Reshaping a nanobody interface with gamma-butyrobetaine dioxygenase

The starting design is a nanobody that lays its CDR3 loop along a strand of gamma-butyrobetaine dioxygenase from Planctomycetaceae, with CDR1 holding a neighbouring patch. All structures and binding changes here are computed by a model, not measured.

Target sequence: MSVLPPESIKAQISTQVLEMTWQEQEKPFAIPFRVLRGLCPCAVCVNEMTGVRTYFVDDAPEDIQPEKMELIGNYAVKILWSDGHTTGLYTWEYLKKIQRESQSESQITDAL

Starting nanobody: EVQLVESGGGLVQPGGSLRLSCAASGFRFYRHAMSWVRQAPGKGLEWVAVIDDDGSDTDYVDSVKGRFTISRDNAKKSLYLQMNSLRAEDTAVYYCARVRIYIERGGYEFDVRGQGTLVTVSS

In silico complex, binder last:
């Protein structure tokens, strides 16, 4: 039921990706910083009442990067972004959802 | 089960050397950045050194640069800290840590699990 925490989270400034090492997977999964910032799930970026996103990847600075990350209990990571955005709390379930959606697109691309 | 077992500490005179070892098990060691952290008497944990998963990138707290060398052997699931030119302020319990959060040129958050190994630098 609950998603297990990743074994590690690495912000690679040189390649501009957040890399997550999940217990059940051989390969780490990487998300570009700009994508992750644009998918921020907080109440500033997503209207809580409607679920409609109001902040998008194209709104994020091209050079956005994490300045600080904090583990929140055993269920999430909080990311403080270089644009001053500090409300970004990403659950493991949400990060896994992003990963699944990305991998489905990759499988389709590979088949073509 | 994740296990980290530190060894190699002891009593040494200022200017001396020690080599610390850490045996890791219960996780895929080769996929993780690793770190040494230390706790001096009456103080909190201090990050000492970090090494990325393939050993190609290292970083150190300023107070140990040029004196300490972190290294790893992924085949043996082992982490090392060569400590040279030891000073009294290096006295601490040293812990091997798995890096849970790693920001290049930023900050780290560590998974400290072992009992540590005591290094005492005293004349």

Numbering runs sequentially along each chain, not by an antibody scheme. In CDR3, R100, Y102 and E104 pair their backbones with target I9 and A11, while I101 and I103 rest on a surface around target M69. In CDR1, R28 forms a salt bridge with target E7, H32 hydrogen-bonds to the same glutamate, and R31 lies against target T21 and E26. Each variant is compared with the incumbent, the best design up to that point.

The first variant combines R31I and Y102L, and predicted binding is weaker. Isoleucine cannot reproduce the hydrogen bond from R31 to the backbone of target E26, and leucine lacks the ring that Y102 lays against target K10. The model finds no reliable placement for this variant, so either loss could be responsible. The starting design stays.

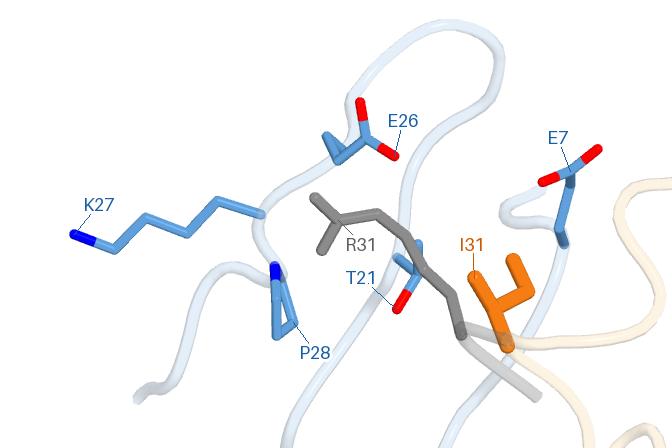
R31I beside target E7, T21 and E26, with the old side chain in gray, the new one in orange and target residues in blue. In every panel, a dashed line is a polar contact in that particular model; the discussion ignores those that don't recur across predictions.

H32F with E104G comes out behind in the prediction. Phenylalanine cannot keep the hydrogen bond from H32 to target E7. Glycine removes the side chain that reaches target Q12, I13 and S14, and may also loosen the paired backbone. How this variant would sit is uncertain, and it is set aside.

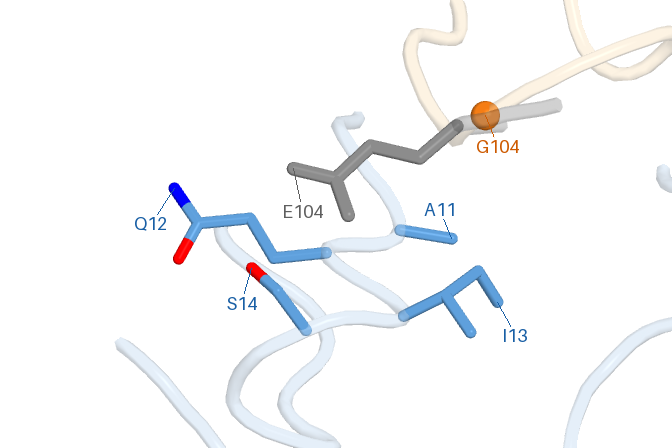
E104G near target A11 through S14, with the variant laid onto the earlier design's pose.

With R100F and E104Q, the modelled interface improves. F100 keeps the backbone bond to target I9 and the packing against L71, and adds contact with P6, E7 and S8, suggesting that a flat ring suits this surface. Q104 retains the bonds to the target backbone but gives up Q12 and the S14 side chain. Elsewhere, binder D52 gains a salt bridge to target K10, and binder I101 leaves target E70. Both substitutions enter the incumbent.

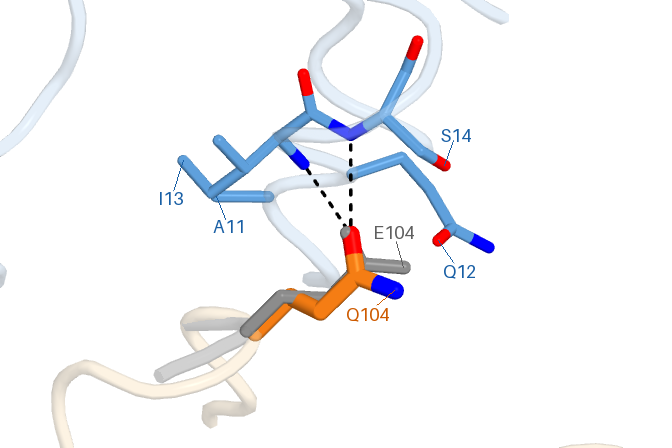
E104Q alongside target A11, Q12, I13 and S14.

Predicted affinity decreases with R31L and Y102F. Leucine has no polar group to replace the bonds from R31 to the backbone of target Q25 and E26, while phenylalanine keeps the ring beside target K10 but drops its hydroxyl. Without a dependable structure, the two effects cannot be told apart. Neither substitution is kept.

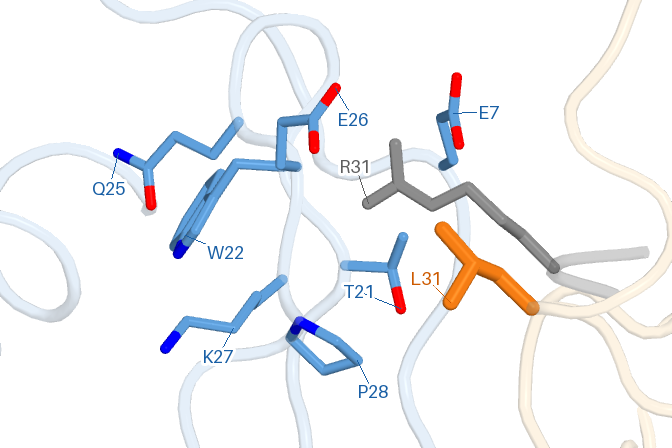
R31L among target T21, W22, Q25 and E26.

The variant carrying G107P and E109Q is expected to be a stronger binder and becomes the incumbent. G107 has no lasting target contact, whereas P107 grazes target E67 and may stiffen the loop. E109 only brushes target M69 and L71, but Q109 hydrogen-bonds to the M69 backbone and removes a negative charge near the target's E67 and E70. Binder I101 also gains packing against target I9.

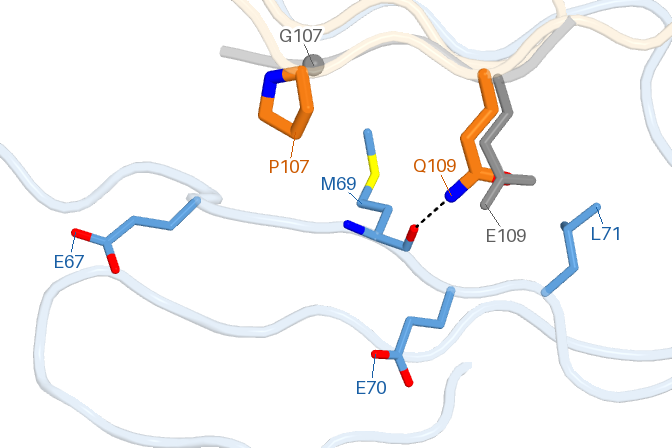
E109Q and G107P with target E67, M69, E70 and L71.

R28N together with F100S makes predicted binding much weaker. R28 forms salt bridges to target E7 and E26 and bonds to the backbone of W22 and Q25, while the shorter asparagine reaches only E7. Serine gives up the broad packing of F100 and hardly meets target I9. Binder R31 takes over several of R28's partners, evidently without making up the loss, and the incumbent stands.

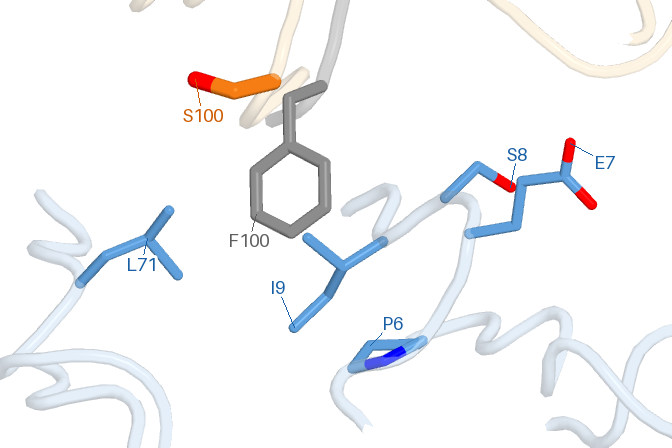
F100S against target P6, E7, S8, I9 and L71.

Y30N and Q104L come out far behind in the prediction. In the incumbent, Y30 hydrogen-bonds to target E26, and Q104 to target I13 and S14. Asparagine may be too short to replace the tyrosine, and leucine's side chain cannot form hydrogen bonds. These are inferences, since the variant does not settle into a trustworthy pose.

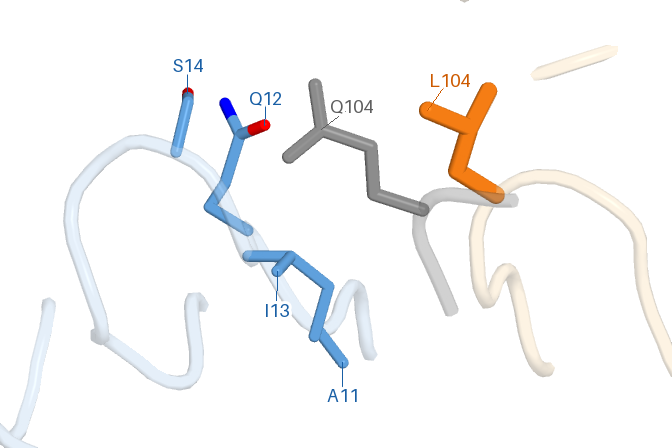
Q104L next to target A11, Q12, I13 and S14.

With H32N and I101L, predicted affinity decreases sharply. H32 rests against target E7, and I101 fits among the hydrophobic target residues I9, M69 and L71. Removing the ring or moving the side-chain branch could spoil those fits, but the new contacts cannot be modelled reliably. The incumbent is unchanged.

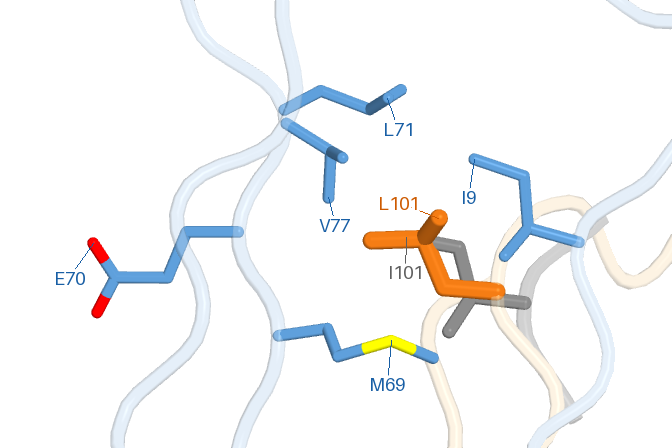
I101L among target I9, M69, L71 and V77.

R31H paired with Q109I gives stronger predicted binding. H31 gives up the arginine's salt bridge to target E26 but stays on T21, adds packing against E7 and bonds through its backbone to S8. I109 trades the hydrogen bond to target M69 for contact with L71, a plausible match of nonpolar side chains. Binder R28 also gains packing against target E7. Both substitutions are carried forward, and the credit belongs to the pair.

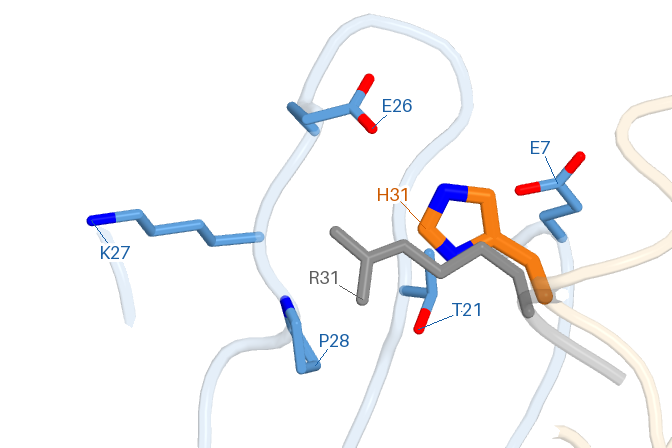
R31H with target E7, T21 and E26.

The modelled interface deteriorates with F100L and Y108W. L100 preserves the backbone bond to target I9 and the contact with L71, but loses P6, E7, S8 and W92, all of which the phenylalanine reaches. Neither residue at binder position 108 holds a target contact. The likelier cause is therefore position 100, where being hydrophobic seems insufficient without the breadth of a ring.

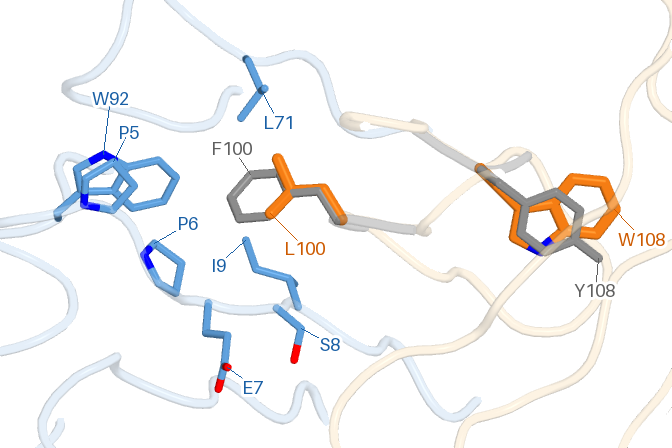
F100L and Y108W with target P6, E7, S8, L71 and W92.

Introducing D52W and Y102W yields what is expected to be a much weaker binder. W52 lies against target K10 and Q12, W102 keeps its backbone bonds while spreading over target S8, I9 and K10, and binder I103 gains contact with target I13. However, the salt bridge from D52 to K10 is gone. The added packing may not repay that loss, or the bulky rings may crowd the site. Neither is adopted.

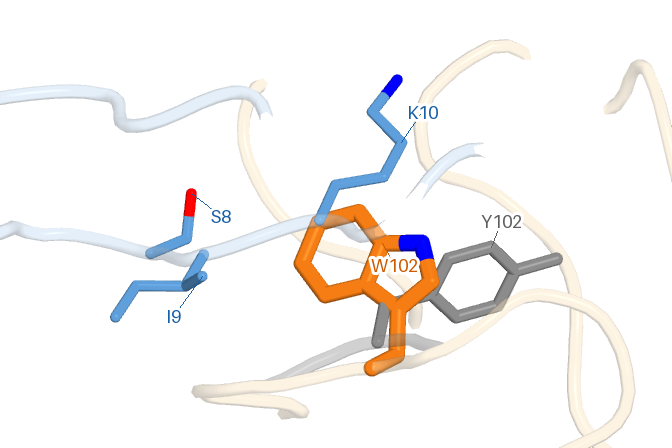
Y102W over target S8, I9 and K10.

Predicted affinity increases with A33G and Q104E, making this the new incumbent. The restored glutamate keeps the hydrogen bonds to target A11, I13 and S14 and adds packing against Q12. A carboxylate is generally a good partner for backbone amides and a serine hydroxyl. Binder position 33 has no persistent target contact before or after, so the contacts do not explain any part the glycine plays.

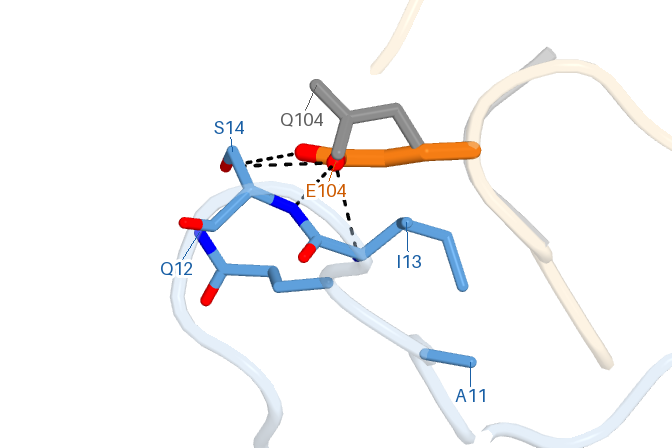
Q104E beside target A11, Q12, I13 and S14.

T58K with E104Q leaves predicted binding about the same, so the incumbent stays. Binder position 58 makes no stable target contact as either residue. Q104 loses the packing against target Q12 but preserves the hydrogen bonds, and binder D52 adds packing against target K10. This suggests that the charge at 104 is dispensable, and cautions against crediting the previous gain to glutamate alone.

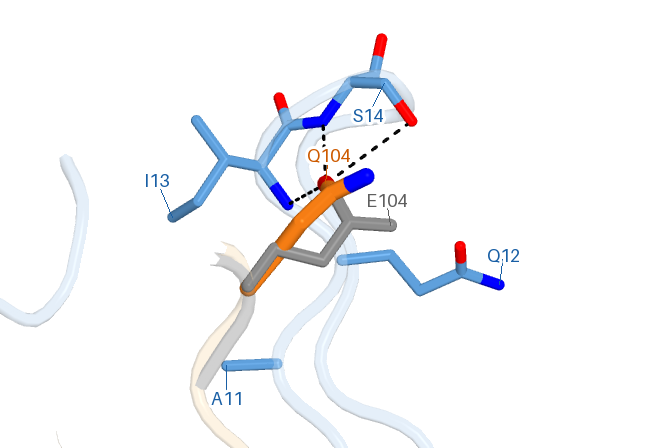
E104Q facing target A11 through S14.

H32S and E104L fall far behind the incumbent in the prediction. Serine removes the ring that lies against target E7 and S8, and leucine removes the polar tip that bonds to target I13 and S14. No convincing bound arrangement emerges. Both variants with L104 so far fare badly, although each carries a second substitution.

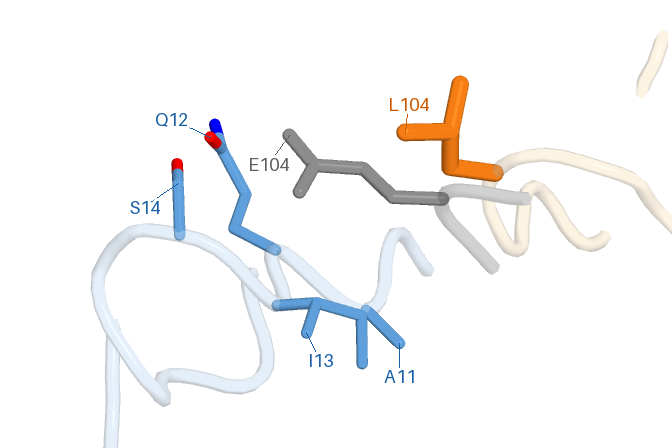
E104L near target A11, Q12, I13 and S14.

With F100R and I109A, the modelled interface deteriorates greatly. R100 keeps target I9 and L71 and hydrogen-bonds to the backbone of P6 and E7, but the ring's wider packing disappears. A109 no longer reaches target M69 or L71. Binder R28 and H31 also lose their packing against target E7, though I101 picks up target L71. The new polar bonds appear a poor exchange for nonpolar coverage.

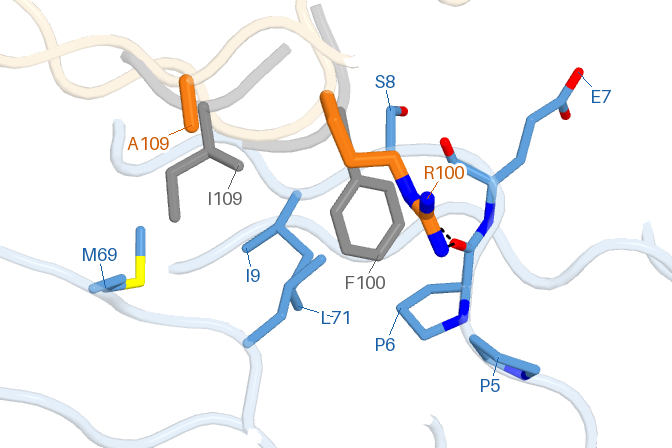
F100R and I109A with target P6, E7, I9, M69 and L71.

Predicted binding is weaker for Y30F with H31Y. Lacking the hydroxyl, F30 loses the hydrogen bond to target E26 and finds no replacement. Y31 keeps the contacts with target S8, T21 and the E26 backbone, but packs against P28 instead of E7. Each substitution thus gives up a contact with a target glutamate, and neither is retained.

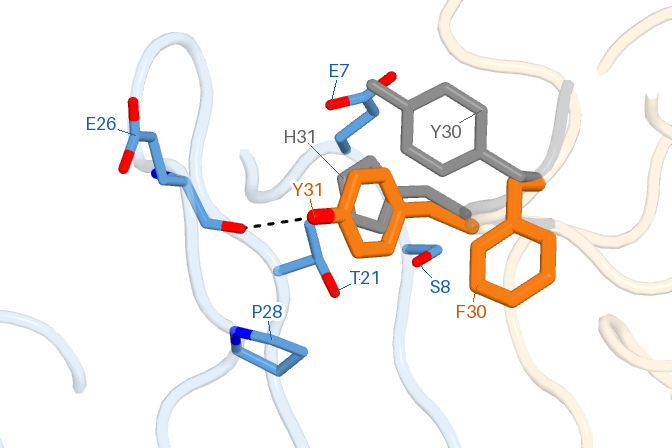
H31Y and Y30F among target E7, S8, T21, E26 and P28.

D52Q and E104D bring a large decrease in predicted affinity. Neutral Q52 only skims target K10, where aspartate forms a salt bridge. D104 keeps its charge but is one carbon shorter, and it bonds to target I13 without reaching S14. Binder I103 also loses target K68 and M69, while H31 gains a hydrogen bond to target E7. Charge at 52 and reach at 104 may both matter.

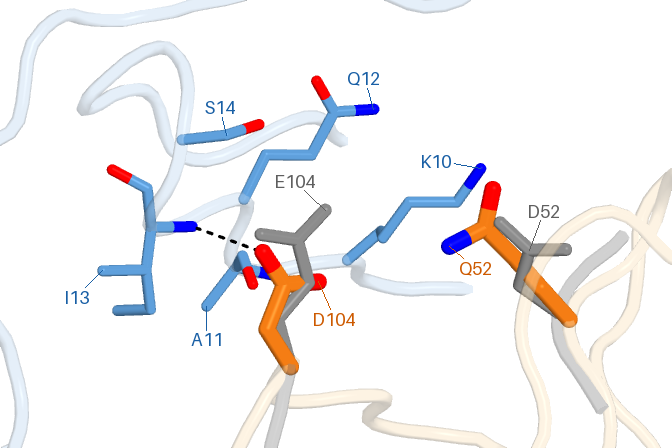
E104D and D52Q with target K10, Q12, I13 and S14.

R28K with I109L is expected to be a weaker binder, and the incumbent holds. Lysine keeps the positive charge yet makes only glancing contact with target E7 and Q25, probably because its amine cannot bridge several partners as arginine's guanidinium does. L109 retains target L71 but loses M69. Nearby, binder H31 swaps packing for a hydrogen bond at target E7.

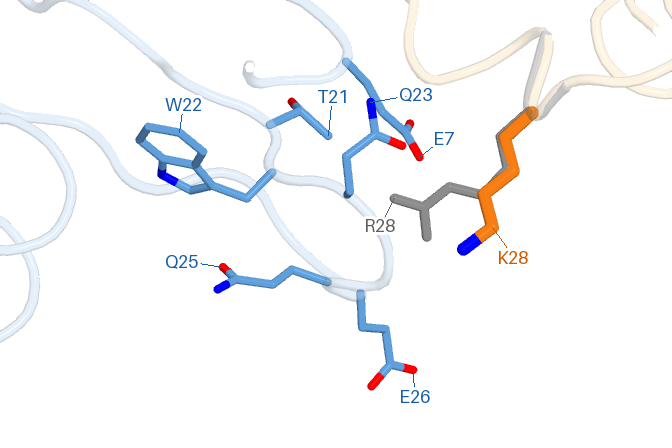
R28K amid target E7, W22, Q25 and E26.

The best design overall is the incumbent established by A33G and Q104E. It differs from the start by R31H, A33G, R100F, G107P and E109I, with position 104 back at its original glutamate. Its predicted binding is much stronger than that of the starting design, and its interface is modelled with confidence.

Final nanobody: EVQLVESGGGLVQPGGSLRLSCAASGFRFYHHGMSWVRQAPGKGLEWVAVIDDDGSDTDYVDSVKGRFTISRDNAKKSLYLQMNSLRAEDTAVYYCARVFIYIERGPYIFDVRGQGTLVTVSS

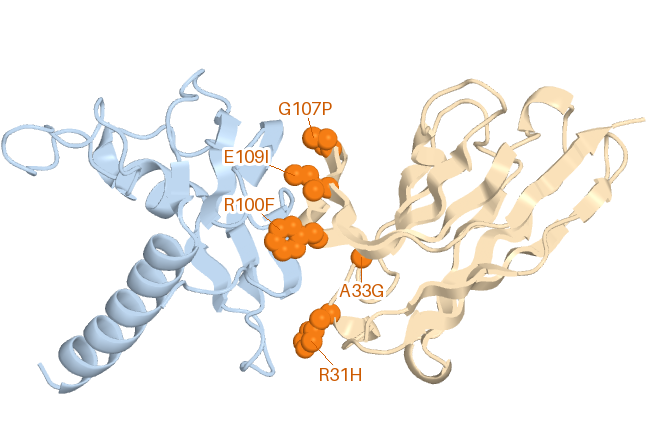
The whole final complex, with the target in pale blue, the binder in pale orange and the side chains that differ from the start as orange spheres.

Because substitutions come in pairs, the preferences of single positions remain inferences. The predictions favor a CDR3 whose backbone pairs with target I9 and A11, supported by well-fitted hydrophobic side chains. These are phenylalanine at 100, spanning target P6 to S8, L71 and W92, and isoleucines at 101, 103 and 109 around target M69, with proline at 107 against target K68. At binder position 104 they favor a polar side chain long enough to reach target S14, either glutamate or glutamine. Target K10 is best met by aspartate at 52, alongside binder D53 and the ring of Y102.

In CDR1, the predictions favor residues that engage target E7 and E26: arginine at 28, tyrosine with its hydroxyl at 30, and histidines at 31 and 32. They disfavor variants that remove the ring at 100, shorten 104 or make it nonpolar, place aliphatic residues at 31, or give up the salt bridges from 28 and 52. Even swaps that preserve charge or add packing come out behind in the prediction when these specific contacts are lost.